A proline in a loop of the nitrite reductase (NADH) small subunit from Pseudomonadota is held by both chains of this antibody Fv: the light chain lies against it, and the heavy chain hydrogen-bonds to its backbone. All structures and outcomes here are computed predictions, plausible but unmeasured.

Target: MGGRLSNSGVCALVNGKQVAVFRLDDDSLYALDNRDPFSRANVLARGIVGDVKGERVVASPVYKHHFSLASGACVEDPAVQLKVYPVRVEGHTVWVGNGS

Starting Fv: VH: QVQLVQSGAEVKKPGASVKVSCKASGYDSDYYSMNWMRQAPGQGLEWMGWIQANSDVTKYADKFQGRVTFTLDTSISTAYMELSRLRSDDTAVYYCARWEVLRRVLRVYWGQGTLVTVSS VL: DVVMTQSPLSLPVTLGQPASISCRSSQSLLNSNGDTLLHWYLQKPGQSPQLLIYKASNRASGVPDRFSGSGSGTDFTLKISRVEAEDVGVYYCMQTFQLPFTFGQGTKLEIK

In silico complex, binder last:
């Protein structure tokens, strides 16, 4: 990604799975599943980035569940945790790994 | 409706390992966590941890950390729990429980349980 | 860890009479979106547990309306308005507010 997209998300395909990628205002990068498990919709890239007691989160636009950008854990339901993906910048390119 | 069928009873010696399978049949999805519980004879239920179906993310209760491994083979709809370095106090019925949420409705499906007996 | 304490641990009941089971948590189970992450299971003799009530007060699919759950914060109650023979078994409360998930000790309901 060439330009700065502060506190916003985009969707990428990684091995056929939709991955939401976020760049925050401190240039930190996060990537997690785009699919909200509670609604079964691919919407998390359109979610609102925020902070809950120091944890950087994205709020799903459907039922407002909050997912940690770092871990994928659902704040409201500890039985739910999204996959997070390694992400880094090399030159002008954002690289998103397969996870694991 | 999902049905969970677990592998049969096992007798093990202290120090061995056991691997319990939990196969789902019926309607299937990858929007669930598979939880594992155990129940010692005459005792209550104890949560061991969970694995997320779509991501293989795992969480283990601290007392089992380092001894237990959860895996999931989605191609055959089967979850596995492996417990190593068995002790006599690991004798219990082990349950898988599939925890599904859609919108705001929770559904929980339990396997029939697997007795693991650890004796010398 | 969140400690879940049930009372009574043994509950003999006459058929057709009401029954009430209490569960207390060592901390509030109310999450930030207003859900109470407390669930009730029944384990009938020789069977695996089955979900009765989720999020303190919601009946699971197929559960008769004689079962109801209530409570908030740290104090929760399961009620059976008229006990039937099929209600025999051990009742467990469970919290999913915080890892590790924990259960109460169980309440054995018997027909006297």
């Amino acid at each position: 990604m060439g330009g700065r997209l502060s506190n916003s998300g985009v969707c990428a395909l990684v091995n056929g799975k939709q991955v939401a990628v976020f760049r925050l205002d401190d240039d930190s990068l996060y990537a997690l599943d785009n699919r909200d498990p509670f609604s079964r919709a691919n919407v998390l890239a359109r979610g609102i980035v925020g902070d809950v007691k120091g944890e950087r989160v994205v709020a799903s636009p459907v039922y407002k569940h909050h997912f940690s950008l770092a871990s994928g854990a659902c704040v409201e339901d500890p039985a739910v945790q999204l996959k997070v993906y390694p992400v880094r910048v090399e030159g002008h390119t954002v690289w998103v790994g397969n996870g694991s | 409706q999902v049905q969970l069928v677990q592998s049969g009873a096992e007798v093990k010696k202290p120090g061995a390992s056991v691997k319990v399978s939990c196969k789902a049949s019926g309607y299937d999805s990858d929007y669930y966590s598979m939880n594992w519980m155990r129940q010692a004879p005459g005792q209550g239920l104890e949560w061991m941890g969970w694995i997320q179906a779509n991501s293989d993310v795992t969480k283990y209760a601290d007392k089992f950390q380092g001894r237990v491994t959860f895996t999931l083979d989605t191609s055959i709809s089967t979850a596995y729990m492996e417990l190593s370095r068995l002790r006599s106090d690991d004798t219990a019925v082990y349950y898988c429980a599939r925890w599904e949420v859609l919108r705001r409705v929770l559904r929980v499906y339990w396997g029939q349980g697997t007795l693991v007996t650890v004796s010398s | 860890d969140v400690v879940m304490t049930q009372s009574p641990l043994s509950l003999p009941v006459t058929l057709g009479q009401p029954a009430s089971i209490s569960c207390r948590s060592s901390q509030s189970l109310l999450n930030s979106n207003g859900d109470t992450l407390l669930h009730w299971y029944l384990q009938k003799p020789g069977q695996s547990p089955q979900l009765l009530i989720y999020k303190a007060s919601n009946r699971a699919s197929g559960v008769p309306d004689r079962f109801s759950g209530s409570g908030s914060g740290t104090d929760f109650t399961l009620k059976i308005s008229r006990v039937e023979a099929e209600d025999v078994g051990v009742y467990y409360c469970m919290q999913t507010f915080q890892l590790p998930f924990t259960f109460g000790q169980g309440t054995k309901l018997e027909i006297k």

Numbering is sequential along each chain. That proline, target P78, meets light-chain L99 and F101 and heavy-chain W50. Heavy-chain Y31 and CDR-H3 cover a second target loop, R35 to R40.

## Heavy-chain 101

Heavy-chain V101->F leaves computed binding about level. The ring keeps this CDR-H3 position against target F38 and reaches A79 and V80, but heavy-chain Q52 stops resting on target Q81, perhaps cancelling the gain. Valine stays.

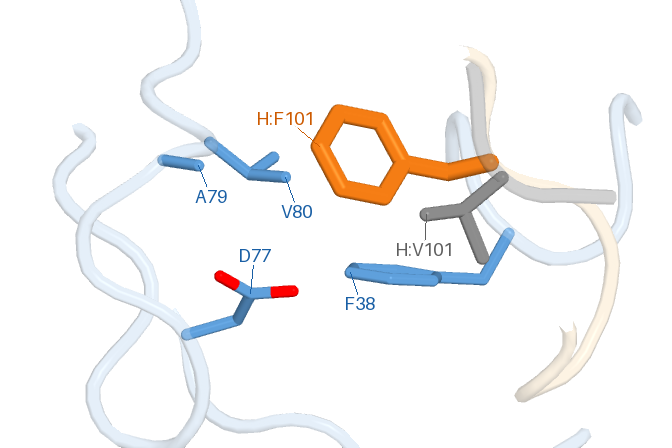
Heavy-chain V101->F (old side chain gray, new orange) beside target F38, D77, A79 and V80 (blue). These views use one predicted model apiece and draw its polar contacts as dashes; only those that persist from model to model count as bonds in the text.

## Three charged side chains and a histidine

With heavy-chain S33->K and R104->K and light-chain N33->H and F101->E, computed binding falls sharply. No reliable pose emerges. One suspect is the glutamate, which puts a charge where a ring covered nonpolar target P78 and A79.

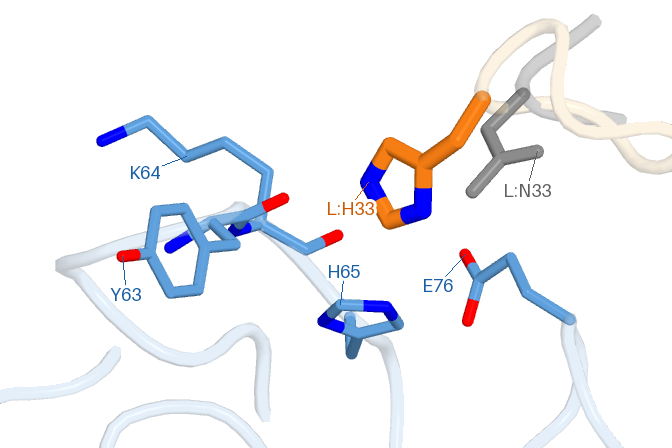
Light-chain N33->H with target Y63, K64, H65 and E76.

## Leucine in CDR-H2

Heavy-chain Q52->L gives a poorer predicted binder. Glutamine hydrogen-bonds to the backbone of target A79 and Q81. Leucine cannot, which probably explains why its placement becomes uncertain.

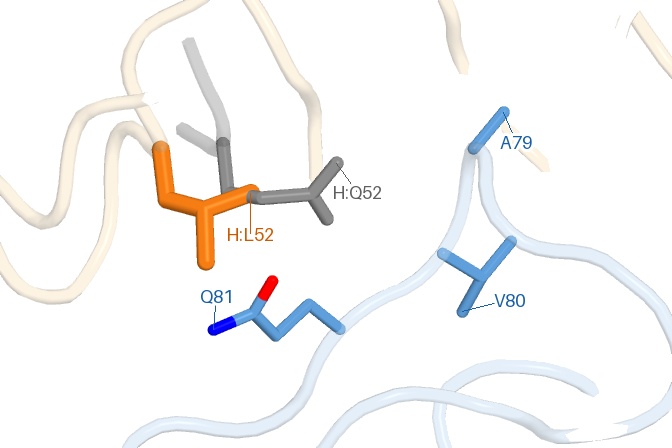
Heavy-chain Q52->L with target A79, V80 and Q81.

## CDR-H2 and CDR-H3 together

Heavy-chain Q52->N, A53->T, L106->F and R107->E are predicted to be tolerated, without gain. The shorter amide keeps both backbone hydrogen bonds, and the other three positions make no lasting contact. Heavy-chain Y31 loses its bond to target R35 and its packing against R40. The starting design stands.

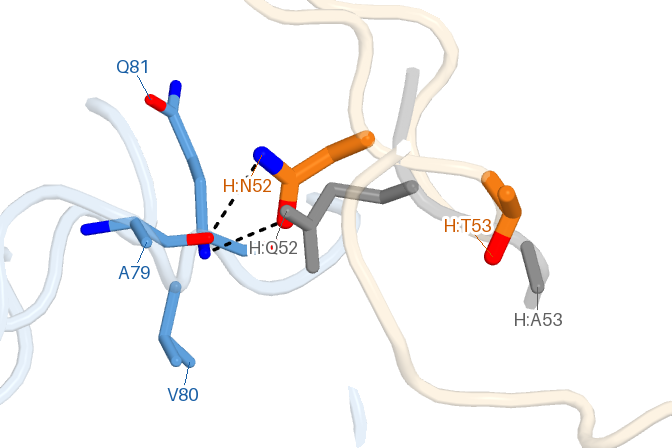
Heavy-chain Q52->N and A53->T with target A79, V80 and Q81.

## Light-chain 97

Light-chain F97->M makes little difference to computed binding. Either side chain only grazes target P78 from CDR-L3, and heavy-chain W99 loses its packing against target A79 at no evident cost. The change is not kept.

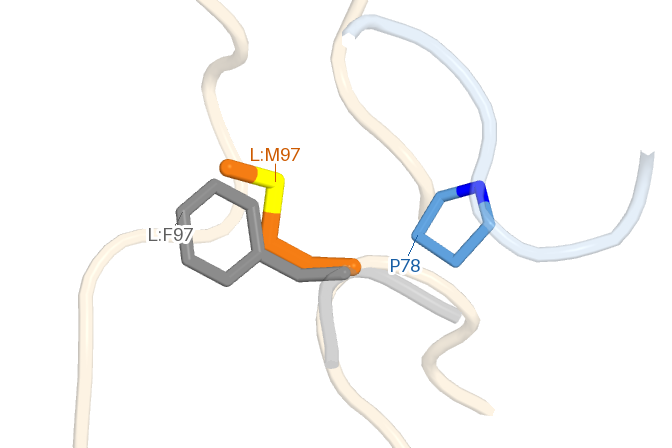
Light-chain F97->M with target P78.

## CDR-H2 and two light-chain loops

Heavy-chain Q52->N and N54->D with light-chain S32->Y and A56->V make a better predicted binder, now the best design so far. Where serine only brushed target E76, the CDR-L1 tyrosine lies against target V52, H66 and V75, a largely nonpolar patch suited to a ring. Heavy-chain N52 keeps the backbone bonds, heavy-chain D54 skims target K17, and light-chain V56 makes no steady contact.

Elsewhere, heavy-chain D30 gains a salt bridge to target R35, heavy-chain S55 bonds to the target Q81 backbone, and light-chain N31 settles against target E76. The tyrosine is a tempting explanation, but its share cannot be separated out.

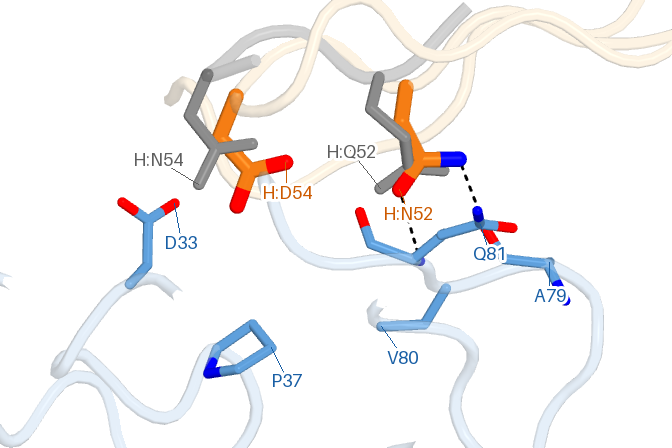
Heavy-chain Q52->N and N54->D with target D33, P37, A79, V80 and Q81.

## Three smaller side chains, one longer

The modelled interface deteriorates badly with heavy-chain Y31->S, D54->S and D56->G and light-chain N31->Q. The pose is unreliable. Serine presumably cannot replace the tyrosine's cover of target R35, P37 and R40, and the longer light-chain amide may miss the hydrogen bond to the target E76 backbone.

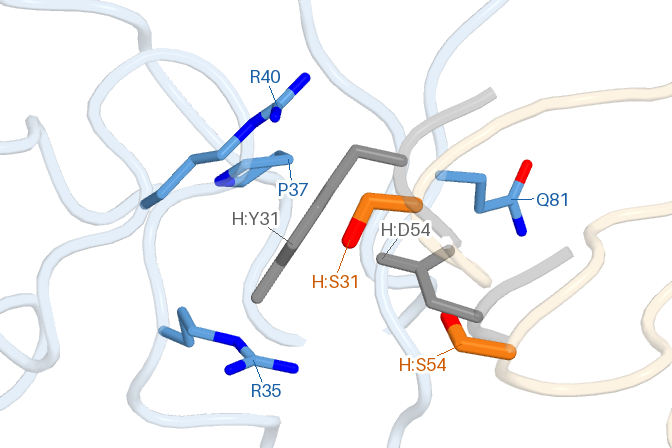
Heavy-chain Y31->S and D54->S, laid onto the earlier pose, with target R35, P37, R40 and Q81.

## Light-chain 31

On its own, light-chain N31->D is predicted to be severely damaging. The Fv has no convincing placement. Aspartate is nearly the same shape as asparagine, but cannot donate a hydrogen bond to the target E76 backbone and brings negative charge beside that glutamate. Either could be responsible.

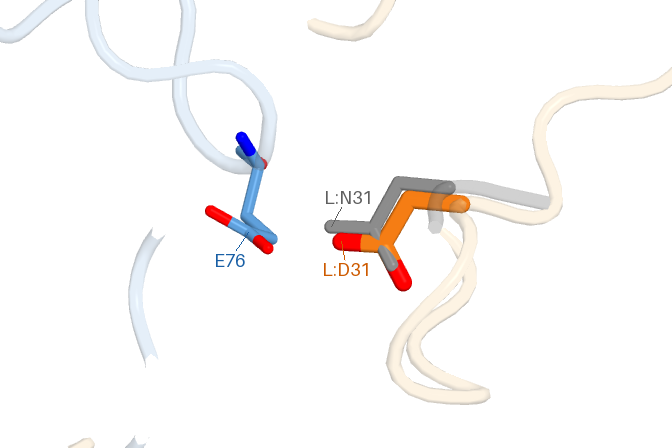
Light-chain N31->D, laid onto the earlier pose, with target E76.

## Four larger side chains

Combining heavy-chain D30->R and V57->L with light-chain N31->K and T96->M is expected to give a much weaker binder. Without a trustworthy pose, only the old contacts offer clues: arginine would face target R35 with like charge in place of a salt bridge, and the light-chain asparagine is again gone.

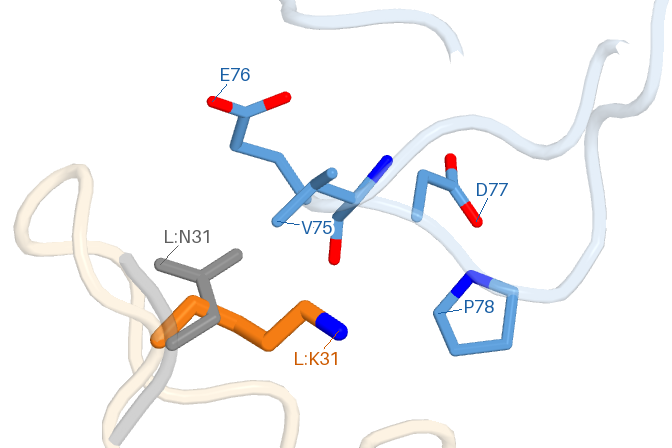
Light-chain N31->K, laid onto the earlier pose, with target V75, E76, D77 and P78.

## Two reversions and CDR-L3

Heavy-chain D54->N with light-chain Y32->S, Q98->E and L99->Y leaves computed binding roughly unchanged. The CDR-L1 tyrosine's packing disappears, while light-chain Y99 bonds to the target P78 backbone and heavy-chain W50 ceases to. The pose shifts, and heavy-chain N52 trades the backbone of target A79 for those of S71 and L82. Gains may offset losses; the variant is set aside.

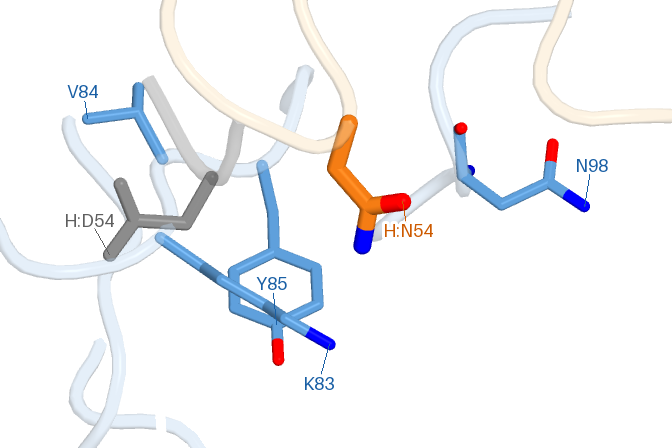
Heavy-chain D54->N, the old binder laid onto the new pose, with target K83, V84, Y85 and N98.

## Proline in CDR-H3

Computed binding goes up with heavy-chain L102->P, which is carried forward. Leucine leaned on target R40, whereas proline rests on F38, although heavy-chain R103 loses its main-chain bond to that residue. Proline often sits well against aromatic rings, and it may also stiffen the loop usefully.

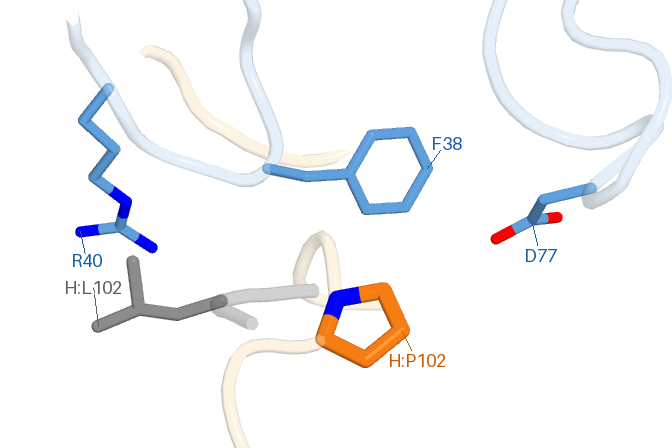
Heavy-chain L102->P with target F38, R40 and D77.

## CDR-H2, CDR-H3 and CDR-L1

Heavy-chain N52->F and V101->Q with light-chain Y32->W and L37->V produce a far poorer predicted binder. No dependable pose is found. Phenylalanine cannot make the asparagine's hydrogen bonds, and glutamine brings a polar group where valine now meets target P37, F38 and V80. Both are plausible causes.

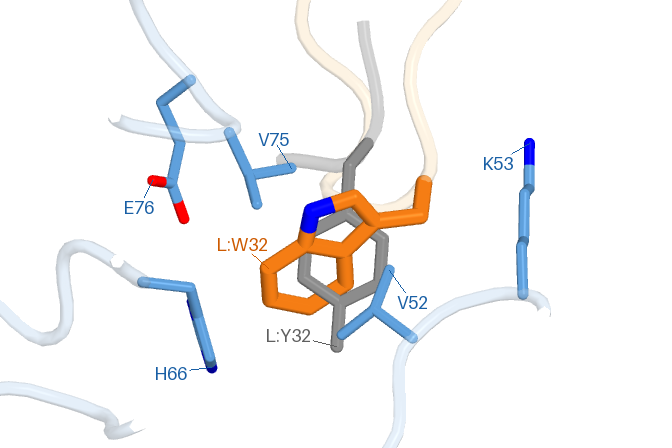
Light-chain Y32->W with target V52, K53, H66, V75 and E76.

## Two changes on each chain

Computed binding drops steeply with heavy-chain Y31->F and N52->S and light-chain L37->P and F101->I. Heavy-chain F31 keeps the tyrosine's packing, and the light-chain proline gives up only glancing contacts. Likelier causes are serine losing the bonds to target A79 and Q81, and isoleucine losing touch with target P78 and A79.

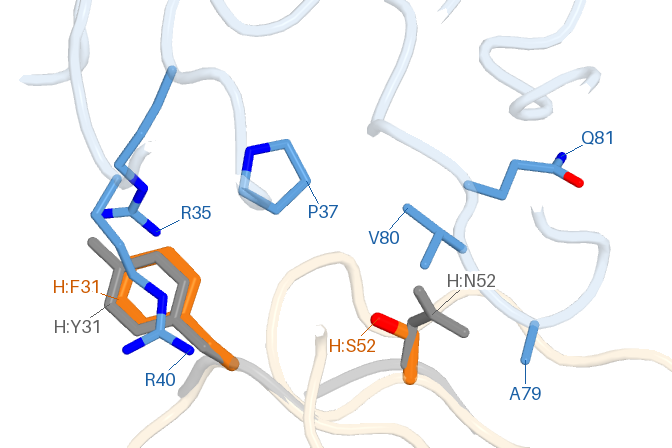
Heavy-chain Y31->F and N52->S with target R35, P37, R40, A79, V80 and Q81.

## Light-chain 30

The modelled interface improves with light-chain L30->V, making this the best design so far. Neither residue steadily touches the target. Heavy-chain R103 gains a hydrogen bond to the target F38 backbone, but the contacts do not show how a CDR-L1 change would bring that about.

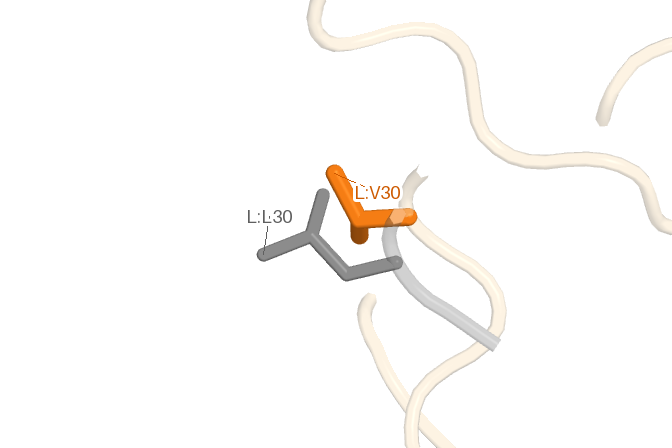
Light-chain L30->V, with no target residue near enough to draw.

## Glutamine in CDR-H2

The reversion heavy-chain N52->Q is expected to give a weaker binder. Glutamine rests on target V80 without bonding to A79 and Q81. Heavy-chain R103 also loses its bond to target F38, though the heavy-chain V101 backbone gains one to target R40. Since glutamine made both bonds at the start, the preference for the shorter amide probably depends on the surrounding changes.

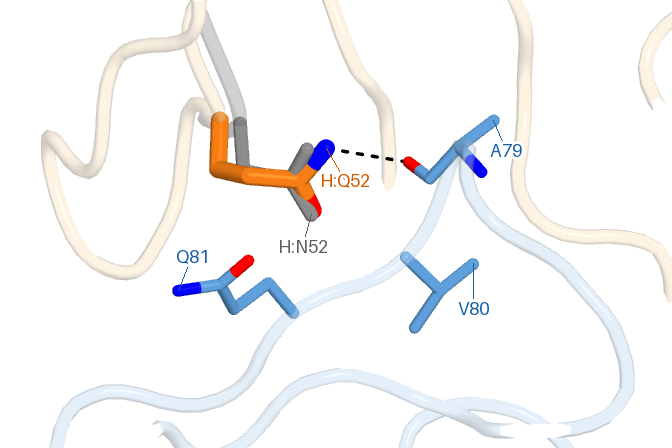
Heavy-chain N52->Q with target A79, V80 and Q81.

## Redistributing charge

With heavy-chain Y31->D and R103->I and light-chain Y32->R and N33->L, computed binding goes down. New salt bridges join heavy-chain D31 to target R35 and R40, and light-chain R32 to target E76, while light-chain L33 reaches target K64 and H65. These apparently fail to repay the loss of two aromatic rings, the heavy-chain D30 salt bridge, and hydrogen bonds to the target backbone at F38 and A79.

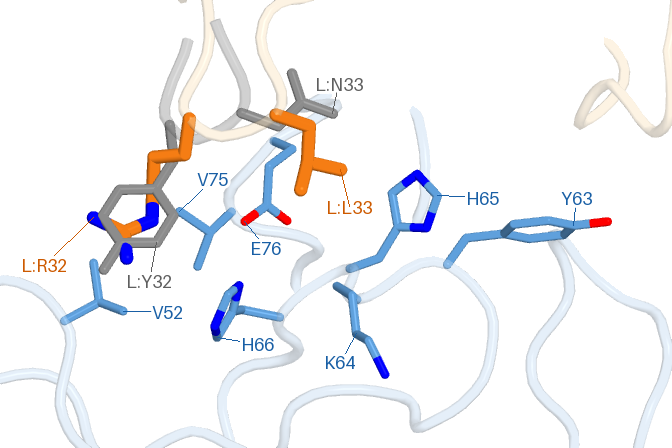
Light-chain Y32->R and N33->L with target V52, Y63 to H66, V75 and E76.

## What this target asks for

The best design overall carries heavy-chain Q52->N, N54->D and L102->P and light-chain L30->V, S32->Y and A56->V. It is a far better predicted binder than the start, with a confidently modelled interface.

Final Fv: VH: QVQLVQSGAEVKKPGASVKVSCKASGYDSDYYSMNWMRQAPGQGLEWMGWINADSDVTKYADKFQGRVTFTLDTSISTAYMELSRLRSDDTAVYYCARWEVPRRVLRVYWGQGTLVTVSS VL: DVVMTQSPLSLPVTLGQPASISCRSSQSLVNYNGDTLLHWYLQKPGQSPQLLIYKVSNRASGVPDRFSGSGSGTDFTLKISRVEAEDVGVYYCMQTFQLPFTFGQGTKLEIK

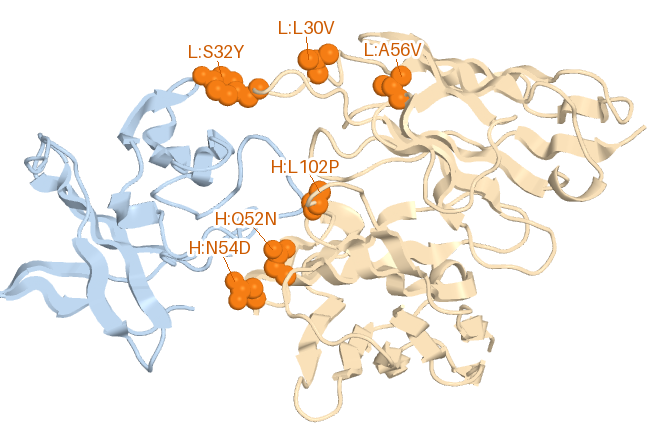
The final complex, with the target pale blue, the binder pale orange and side chains that differ from the start as orange spheres.

The predictions favor short, neutral amides that hydrogen-bond to the target's backbone: heavy-chain N52 for A79 and Q81, and light-chain N31 for E76. Single changes support both, and also proline at heavy-chain 102 against target F38.

With less direct evidence, they favor aromatic cover: heavy-chain W50 and light-chain F101 over target P78 and A79, heavy-chain Y31 across target R35, P37 and R40, and light-chain Y32 on target V52, H66 and V75. Heavy-chain 101 accepts nonpolar valine or phenylalanine, and acidic heavy-chain D30 and D54 both pair with target R35 in the final model.

The models argue against an acid at light-chain 31 or a nonpolar residue at heavy-chain 52, and suggest caution in trading interface rings for charges, even where new salt bridges form.